Changing a minibinder against a Chloroflexota cupin

The target is a cupin type-2 domain-containing protein from Chloroflexota.

Target sequence: METMVYPGWRELVTFSTEGPQPQGLLDAEGLKVVVAGLLPGQSIPPHPESLGIFHILEGKGWMTVAGERLAIEAGATVIVPGGVARGLEAQTQLAFMATRVAA

Starting binder sequence: SEEEKRKKAEEYFSKLGVLADKLAKGQKLSKKEERLFEEYAREFAKYGTVRQVRNWFALDDELAEIVVKAVRKAMEEQGIKDPSENQ

Modelled complex:
């Protein structure tokens, strides 16, 4: 895996009326990094996935983790164990980076 | 309405995700769970798209493909064309 420098997230993130449009930064064996954006009122429905590390880059909203709705805002880090359902709701325009680590 | 369609798609996506996660872990679905998985895929196909599934499962391609296969099958069986796919 080579060293990469990506532009700032504002140049990479897409905000769309059709919902999140994730941009992949890394897709390697057992490791994936994406950036994504949500317009106000958009959401990602709760669902299980691999262990996820979420860094909130801009905005405010909620992350639902195992049915519990947790307030989040820019600067927050959320770590969700693999197999635990997680969802995301944007109160304002919201940008985040997500990292998957396969078990 | 479009909002109602989106909420239905979200609801059935979440239900599909729970069962798809079991399959991805190598677990066997019960007969009831298999019927529900097919039912949820049929319902999702009425309201959502394959592109939504992939975008919502952005971190886990294996889970995405499990659900996409079920949704595509349900769309084909119901004669539904998915505007997010080329064909």
């Amino acid at each position: 895996m080579e060293t990469m420098v990506y532009p700032g997230w504002r140049e990479l993130v897409t905000f769309s009326t059709e919902g999140p449009q994730p941009q992949g930064l890394l897709d390697a064996e057992g490791l994936k990094v994406v950036v994504a954006g949500l317009l106000p009122g958009q959401s990602i429905p709760p669902h299980p996935e691999s262990l996820g590390i979420f860094h909130i880059l801009e905005g405010k909203g909620w992350m639902t983790v195992a049915g519990e709705r947790l307030a989040i805002e820019a600067g927050a880090t959320v770590i969700v164990p693999g197999g635990v359902a997680r969802g995301l709701e944007a109160q304002t325009q919201l940008a985040f980076m997500a990292t998957r680590v396969a078990a | 309405s479009e909002e109602e369609k989106r909420k239905k798609a979200e609801e059935y996506f979440s239900k599909l995700g729970v069962l798809a996660d079991k399959l991805a872990k190598g677990q066997k679905l019960s007969k009831k769970e298999e019927r529900l998985f097919e039912e949820y895929a049929r319902e999702f196909a009425k309201y959502g798209t394959v592109r939504q599934v992939r975008n919502w499962f952005a971190l886990d391609d294996e889970l995405a493909e499990i659900v996409v296969k079920a949704v595509r099958k349900a769309m084909e069986e119901q004669g539904i064309k998915d505007p997010s796919e080329n064909q």

All structures and binding outcomes here are computed predictions, and none comes from an experiment.

Trial 1 makes the change D61->A in the binder's fourth helix, and predicted binding is stronger. The aspartate forms a salt bridge with target K32 but also lies near the negative charge of target D27. Alanine makes no lasting contact, while binder D60 gains a hydrogen bond to the backbone of target S50. Relief from repulsion may outweigh the lost bridge. This design becomes the running best.

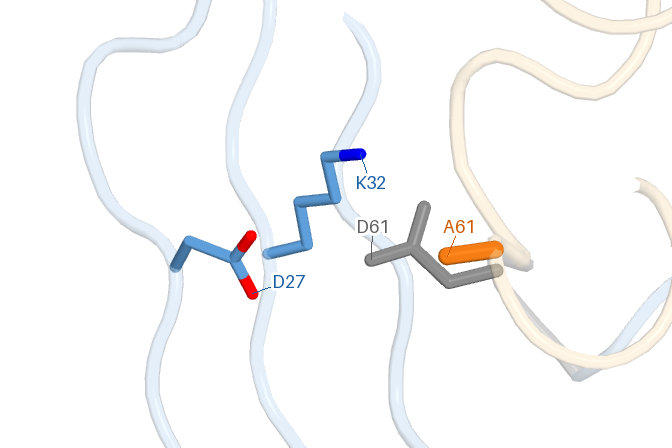
D61->A is shown with the old side chain in gray, the new one in orange, and target D27 and K32 in blue. Throughout, dashed lines are the polar contacts of just the one model drawn; the text goes by what most predictions agree on, which may be fewer bonds.

Trial 2 pairs G17->A in the first helix with L59->D in the loop after the third helix, and the predicted effect is negative. Alanine meets target H47, but aspartate gives up leucine's packing against target V34, A98 and R100, keeping only a new backbone hydrogen bond to target K32. A charge probably suits this largely nonpolar patch poorly, though either change could be responsible.

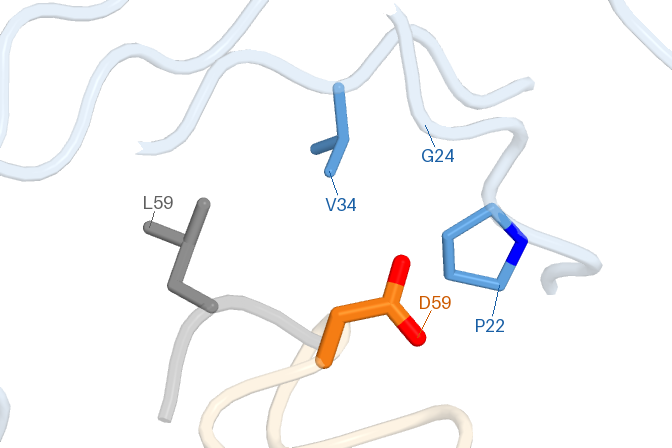
L59->D is shown near target P22, G24 and V34, with the old binder laid onto the new pose.

In trial 3, G17->L alone is predicted to impair binding greatly. Glycine only grazes target P48, whereas leucine presses against target P45 and H47. Binder F13 and W56 lose their contacts with that histidine, and binder S14 loses its hydrogen bond to target P46. The added bulk seems to displace its neighbors.

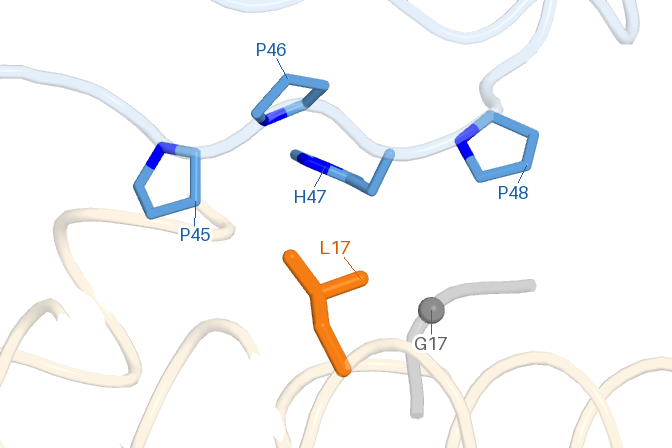
G17->L is shown beside target P45, P46, H47 and P48.

Trial 4 combines the loop changes F57->V and L59->F, and the result is inferior by the score. Valine keeps contact with target H47 but not E49. The new phenylalanine reaches further, adding target K32, E49 and F54, yet binder W56 and D60 lose hydrogen bonds. Wider contact at one position may come at a cost to the loop's overall fit.

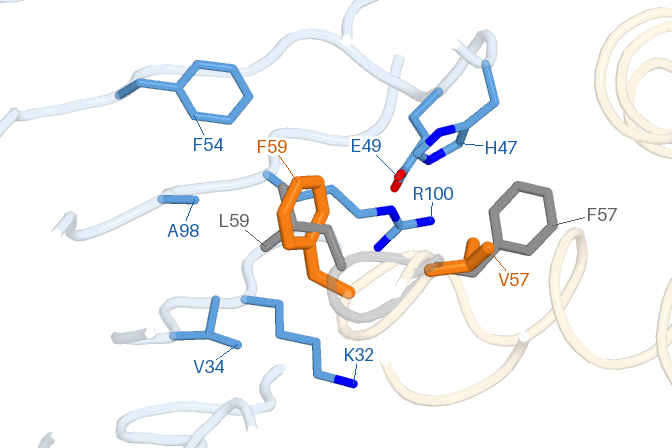
F57->V and L59->F are shown among target K32, V34, H47, E49, F54 and R100.

With E10->Y in the first helix and L63->Q in the fourth, trial 5 leaves predicted binding about the same. Tyrosine lies against target P45 and P46 but lacks glutamate's hydrogen bond to target S43, and glutamine loosens the contact leucine has with target E49. Gains and losses may cancel, and neither change is kept.

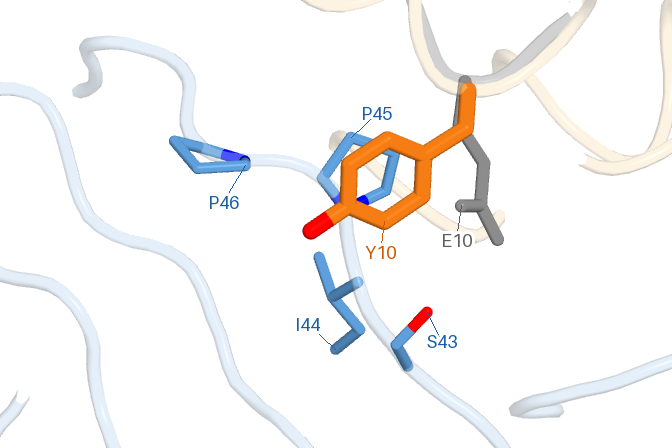
E10->Y is shown with target S43, I44, P45 and P46.

Trial 6 tries E10->W, and predicted binding is weaker. Tryptophan preserves the hydrogen bond to target S43 and the packing against target P45, and it also reaches target P46. These contacts do not explain the decline.

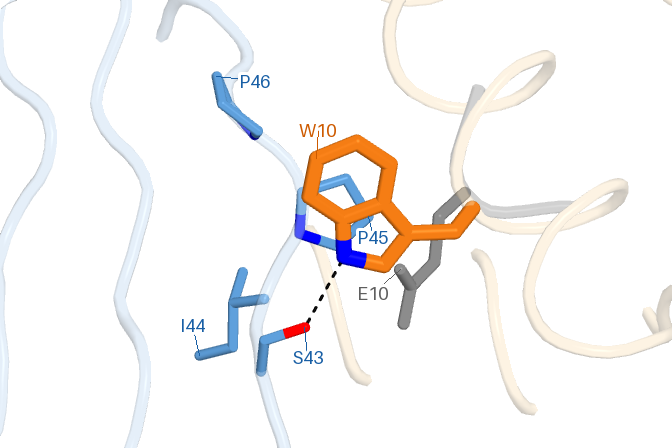
E10->W is shown with target S43, I44, P45 and P46.

In trial 7, D21->Y in the first helix makes no clear difference to predicted binding. Aspartate rests against target P48. Tyrosine also covers target E49 and G83 and hydrogen bonds to the latter's backbone. The extra contacts bring no evident benefit, so the running best stands.

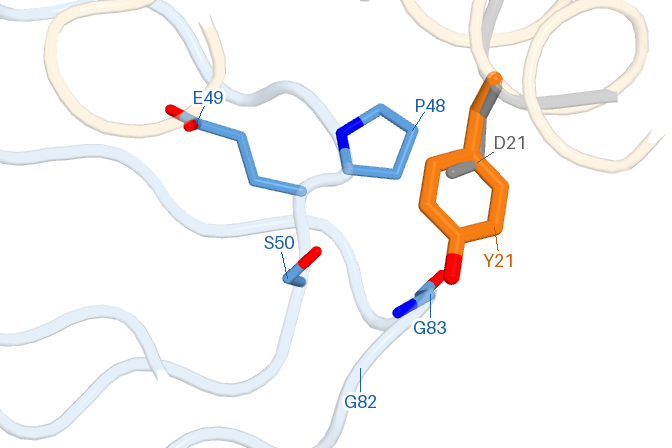
D21->Y is shown near target P48, E49 and G83.

Trial 8 makes R51->G and W56->L in the third helix, with a strongly negative predicted effect. Glycine loses arginine's faint contact with target E18. Leucine touches target P20, I44 and P45, as tryptophan does, but presumably covers them less fully than a broad ring. Glycine may also destabilize the helix, and the trial cannot separate these effects.

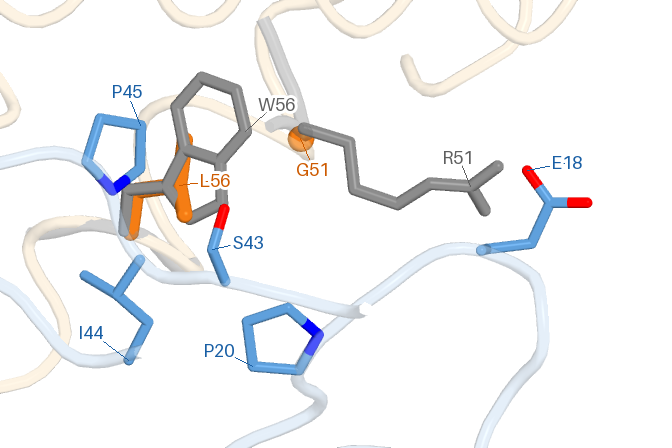
R51->G and W56->L are shown with target E18, P20, I44 and P45.

Trial 9 introduces F13->M in the first helix along with L63->M, and predicted binding is much weaker. Phenylalanine spans target P45 and H47, while its replacement reaches only the proline. Binder M63 no longer rests against target E49, and binder W56, F57 and D60 lose contacts with target H47 or E49. Together the changes appear to loosen the hold on this target loop.

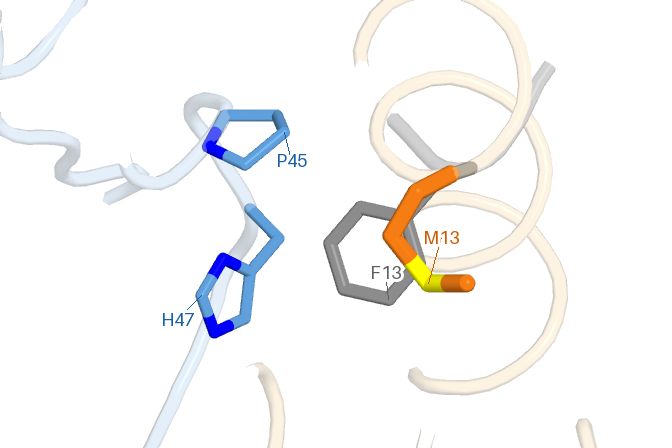
F13->M is shown beside target P45 and H47.

G17->Y with L59->W, in trial 10, is far inferior by the score. The binder cannot be placed reliably on the target, so its new contacts are unknown. Both side chains grow considerably, which makes crowding a plausible cause.

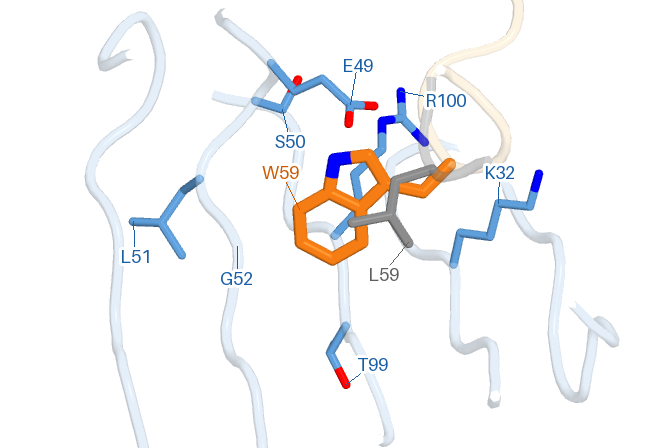
L59->W is shown near target K32, E49, T99 and R100, with the variant laid onto the earlier design's pose.

Trial 11 tests F13->Y, which is predicted to impair binding severely. The change adds only a hydroxyl to the ring that lies against target P45 and H47. A polar group may be hard to accommodate there, but the modelled complex is too uncertain to show why. The running best still carries only D61->A.

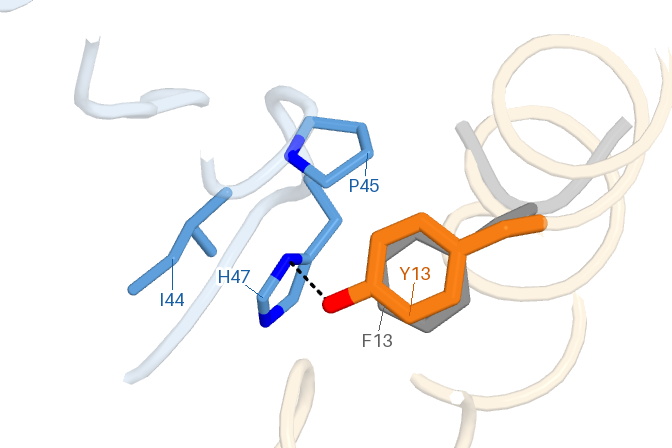
F13->Y is shown with target I44, P45 and H47.

Trial 12 joins D21->Y to the loop change D60->S, and the pair is predicted to improve binding. Tyrosine again contacts target P48, E49 and G83. Serine gives up aspartate's hydrogen bonds to target E49 and S50 and its salt bridge with target R100, but it also removes a negative charge from beside that glutamate. Since tyrosine alone makes no clear difference, the gain seems to need serine, perhaps through reduced repulsion, either by itself or together with the ring. Both changes enter the running best.

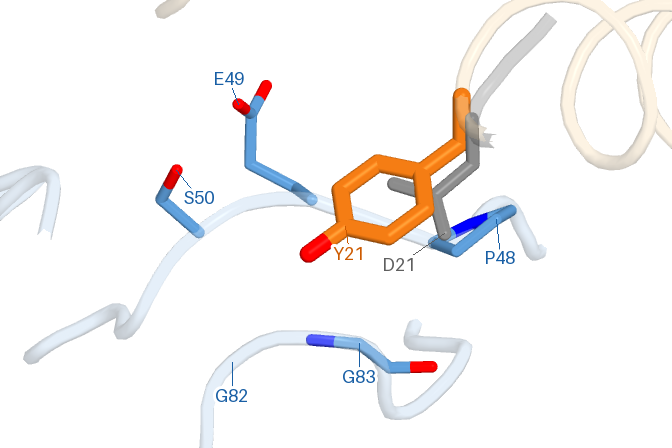
D21->Y is shown with target P48, E49, S50, G82 and G83.

After L59->I in trial 13, predicted binding is much weaker. Isoleucine touches target V34, A98 and R100 just as leucine does, and the backbone hydrogen bond to target R100 survives. The contacts offer no explanation, although branching closer to the backbone might strain the binder's loop.

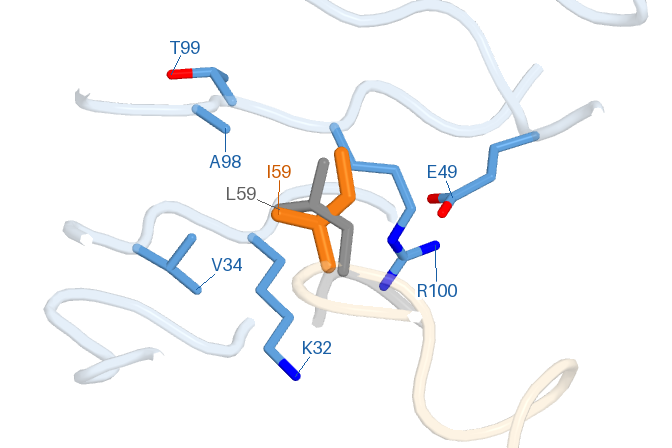
L59->I is shown among target V34, A98, T99 and R100.

Trial 14 returns to F13->Y on the current running best, and the predicted effect is negative. Tyrosine keeps the packing against target P45 and H47 and adds a hydrogen bond to the histidine. That bond may not repay the cost of taking the hydroxyl out of water, which would fit both trials of this change.

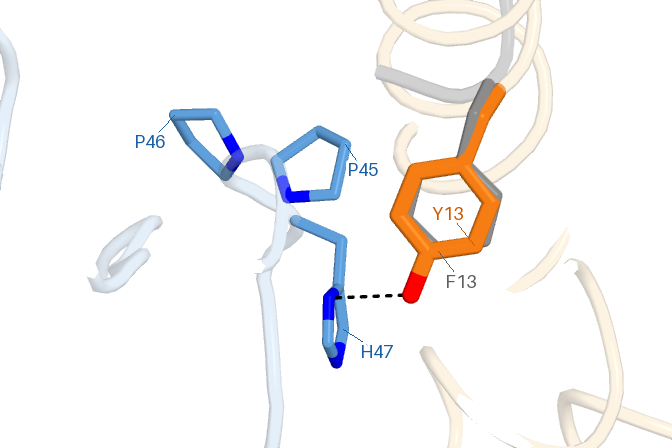
F13->Y is shown with target P45, P46 and H47.

Trial 15, F13->I, is about level with the running best by the score and is not kept. Isoleucine holds target P45 but loses H47, so that contact is not essential in this design. Its loss alone may therefore not account for trial 9.

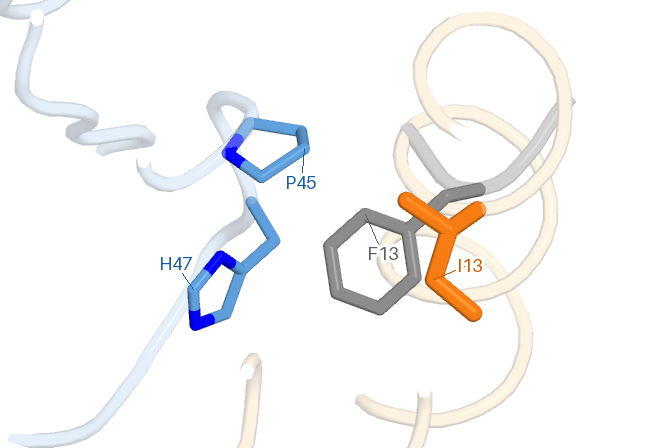
F13->I is shown beside target P45 and H47.

In trial 16, V18->A in the first helix leaves predicted binding essentially unchanged. Both side chains merely brush target P48, which suggests that this position contributes little. Valine stays.

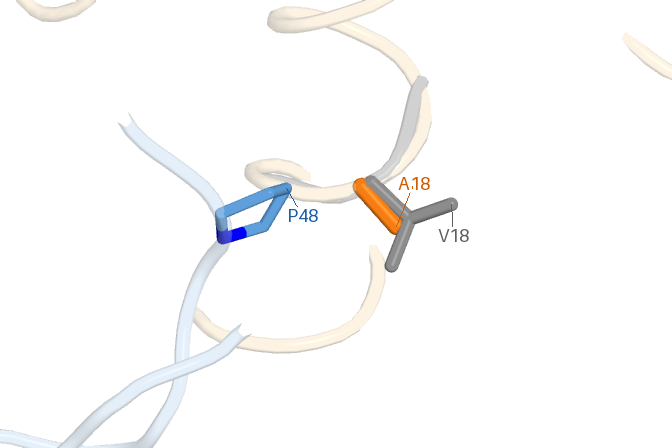
V18->A is shown next to target P48.

The predicted effect of trial 17, N55->S in the third helix, is roughly neutral. Serine retains asparagine's packing against target P20 and the hydrogen bond to its backbone, while losing contact with target P22. A smaller polar residue seems adequate, but the change is not carried forward.

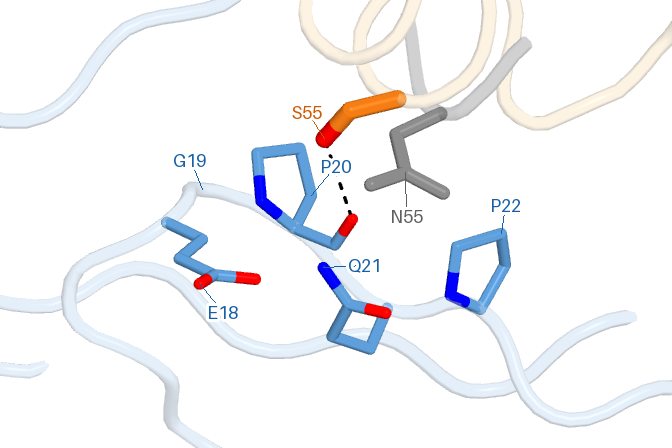
N55->S is shown along the target loop from E18 to P22.

Trial 18 makes the loop change A58->V, and predicted binding is stronger. Alanine touches target P22 and makes a backbone hydrogen bond to target K32. Valine loses that bond but fits against target P20, P22 and I44, probably filling a nonpolar space more completely. Binder L59 also gains target F54 and T99, and binder N55 shifts its hydrogen bond from target P20 to E18. This becomes the running best.

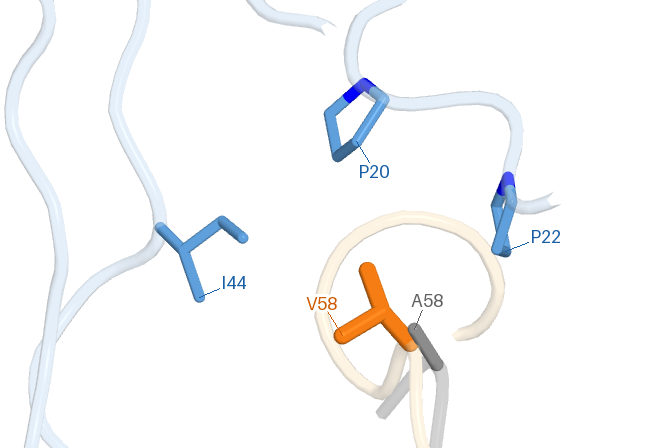
A58->V is shown with target P20, P22 and I44.

In trial 19, F57->W is far inferior by the score. Either ring lies against target H47, and the variant even adds a salt bridge between binder E62 and target R100. The contacts leave the loss unexplained, and phenylalanine stays.

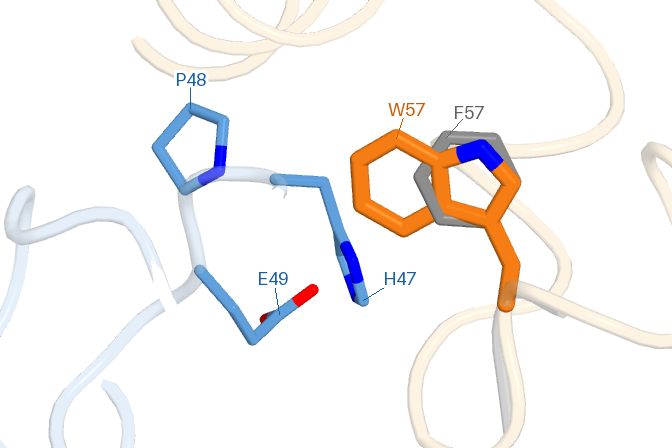
F57->W is shown near target H47, P48 and E49.

The best design overall carries D21->Y, A58->V, D60->S and D61->A. Its predicted binding is much stronger than that of the starting design, and its interface is modelled with confidence.

Final binder sequence: SEEEKRKKAEEYFSKLGVLAYKLAKGQKLSKKEERLFEEYAREFAKYGTVRQVRNWFVLSAELAEIVVKAVRKAMEEQGIKDPSENQ

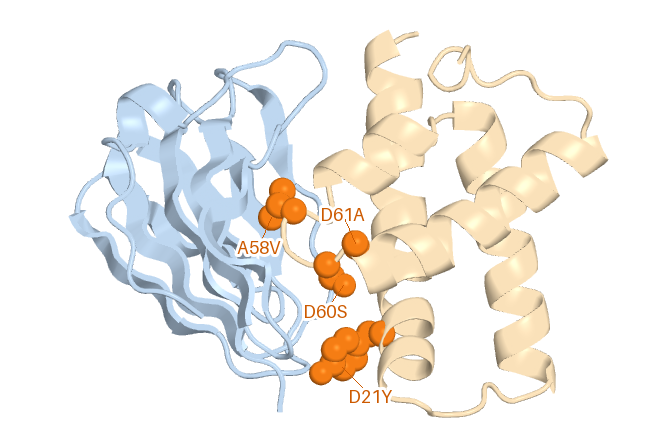
The whole final complex is shown with the target in pale blue, the binder in pale orange, and side chains that differ from the start as orange spheres.

Against this target, the predictions favor closely fitted nonpolar side chains at binder positions 56 to 59. Tryptophan at 56 covers target P20, I44 and P45, phenylalanine at 57 meets target H47, and valine at 58 sits among target P20, P22 and I44. Leucine at 59 rests on the target strands around V34, F54 and A98, and every variant that replaces it has weaker predicted binding, even with isoleucine.

In the binder's first helix, the predictions favor glycine at 17 and a nonpolar residue at 13, either phenylalanine or isoleucine, against target P45. Polar contacts accompany this packing: binder E10 with target S43, binder S14 with target P46, and binder R51 and N55 with target E18. Small uncharged residues are favored at binder positions 60 and 61, in place of aspartates near target E49 and D27, although serine at 60 is tested only together with tyrosine at 21.

The predictions argue against bulk at binder position 17, a ring hydroxyl at 13, and tryptophan at 10 or 57. Added contacts alone are a poor guide here, and the favored designs combine a snug nonpolar fit with fewer like charges facing one another.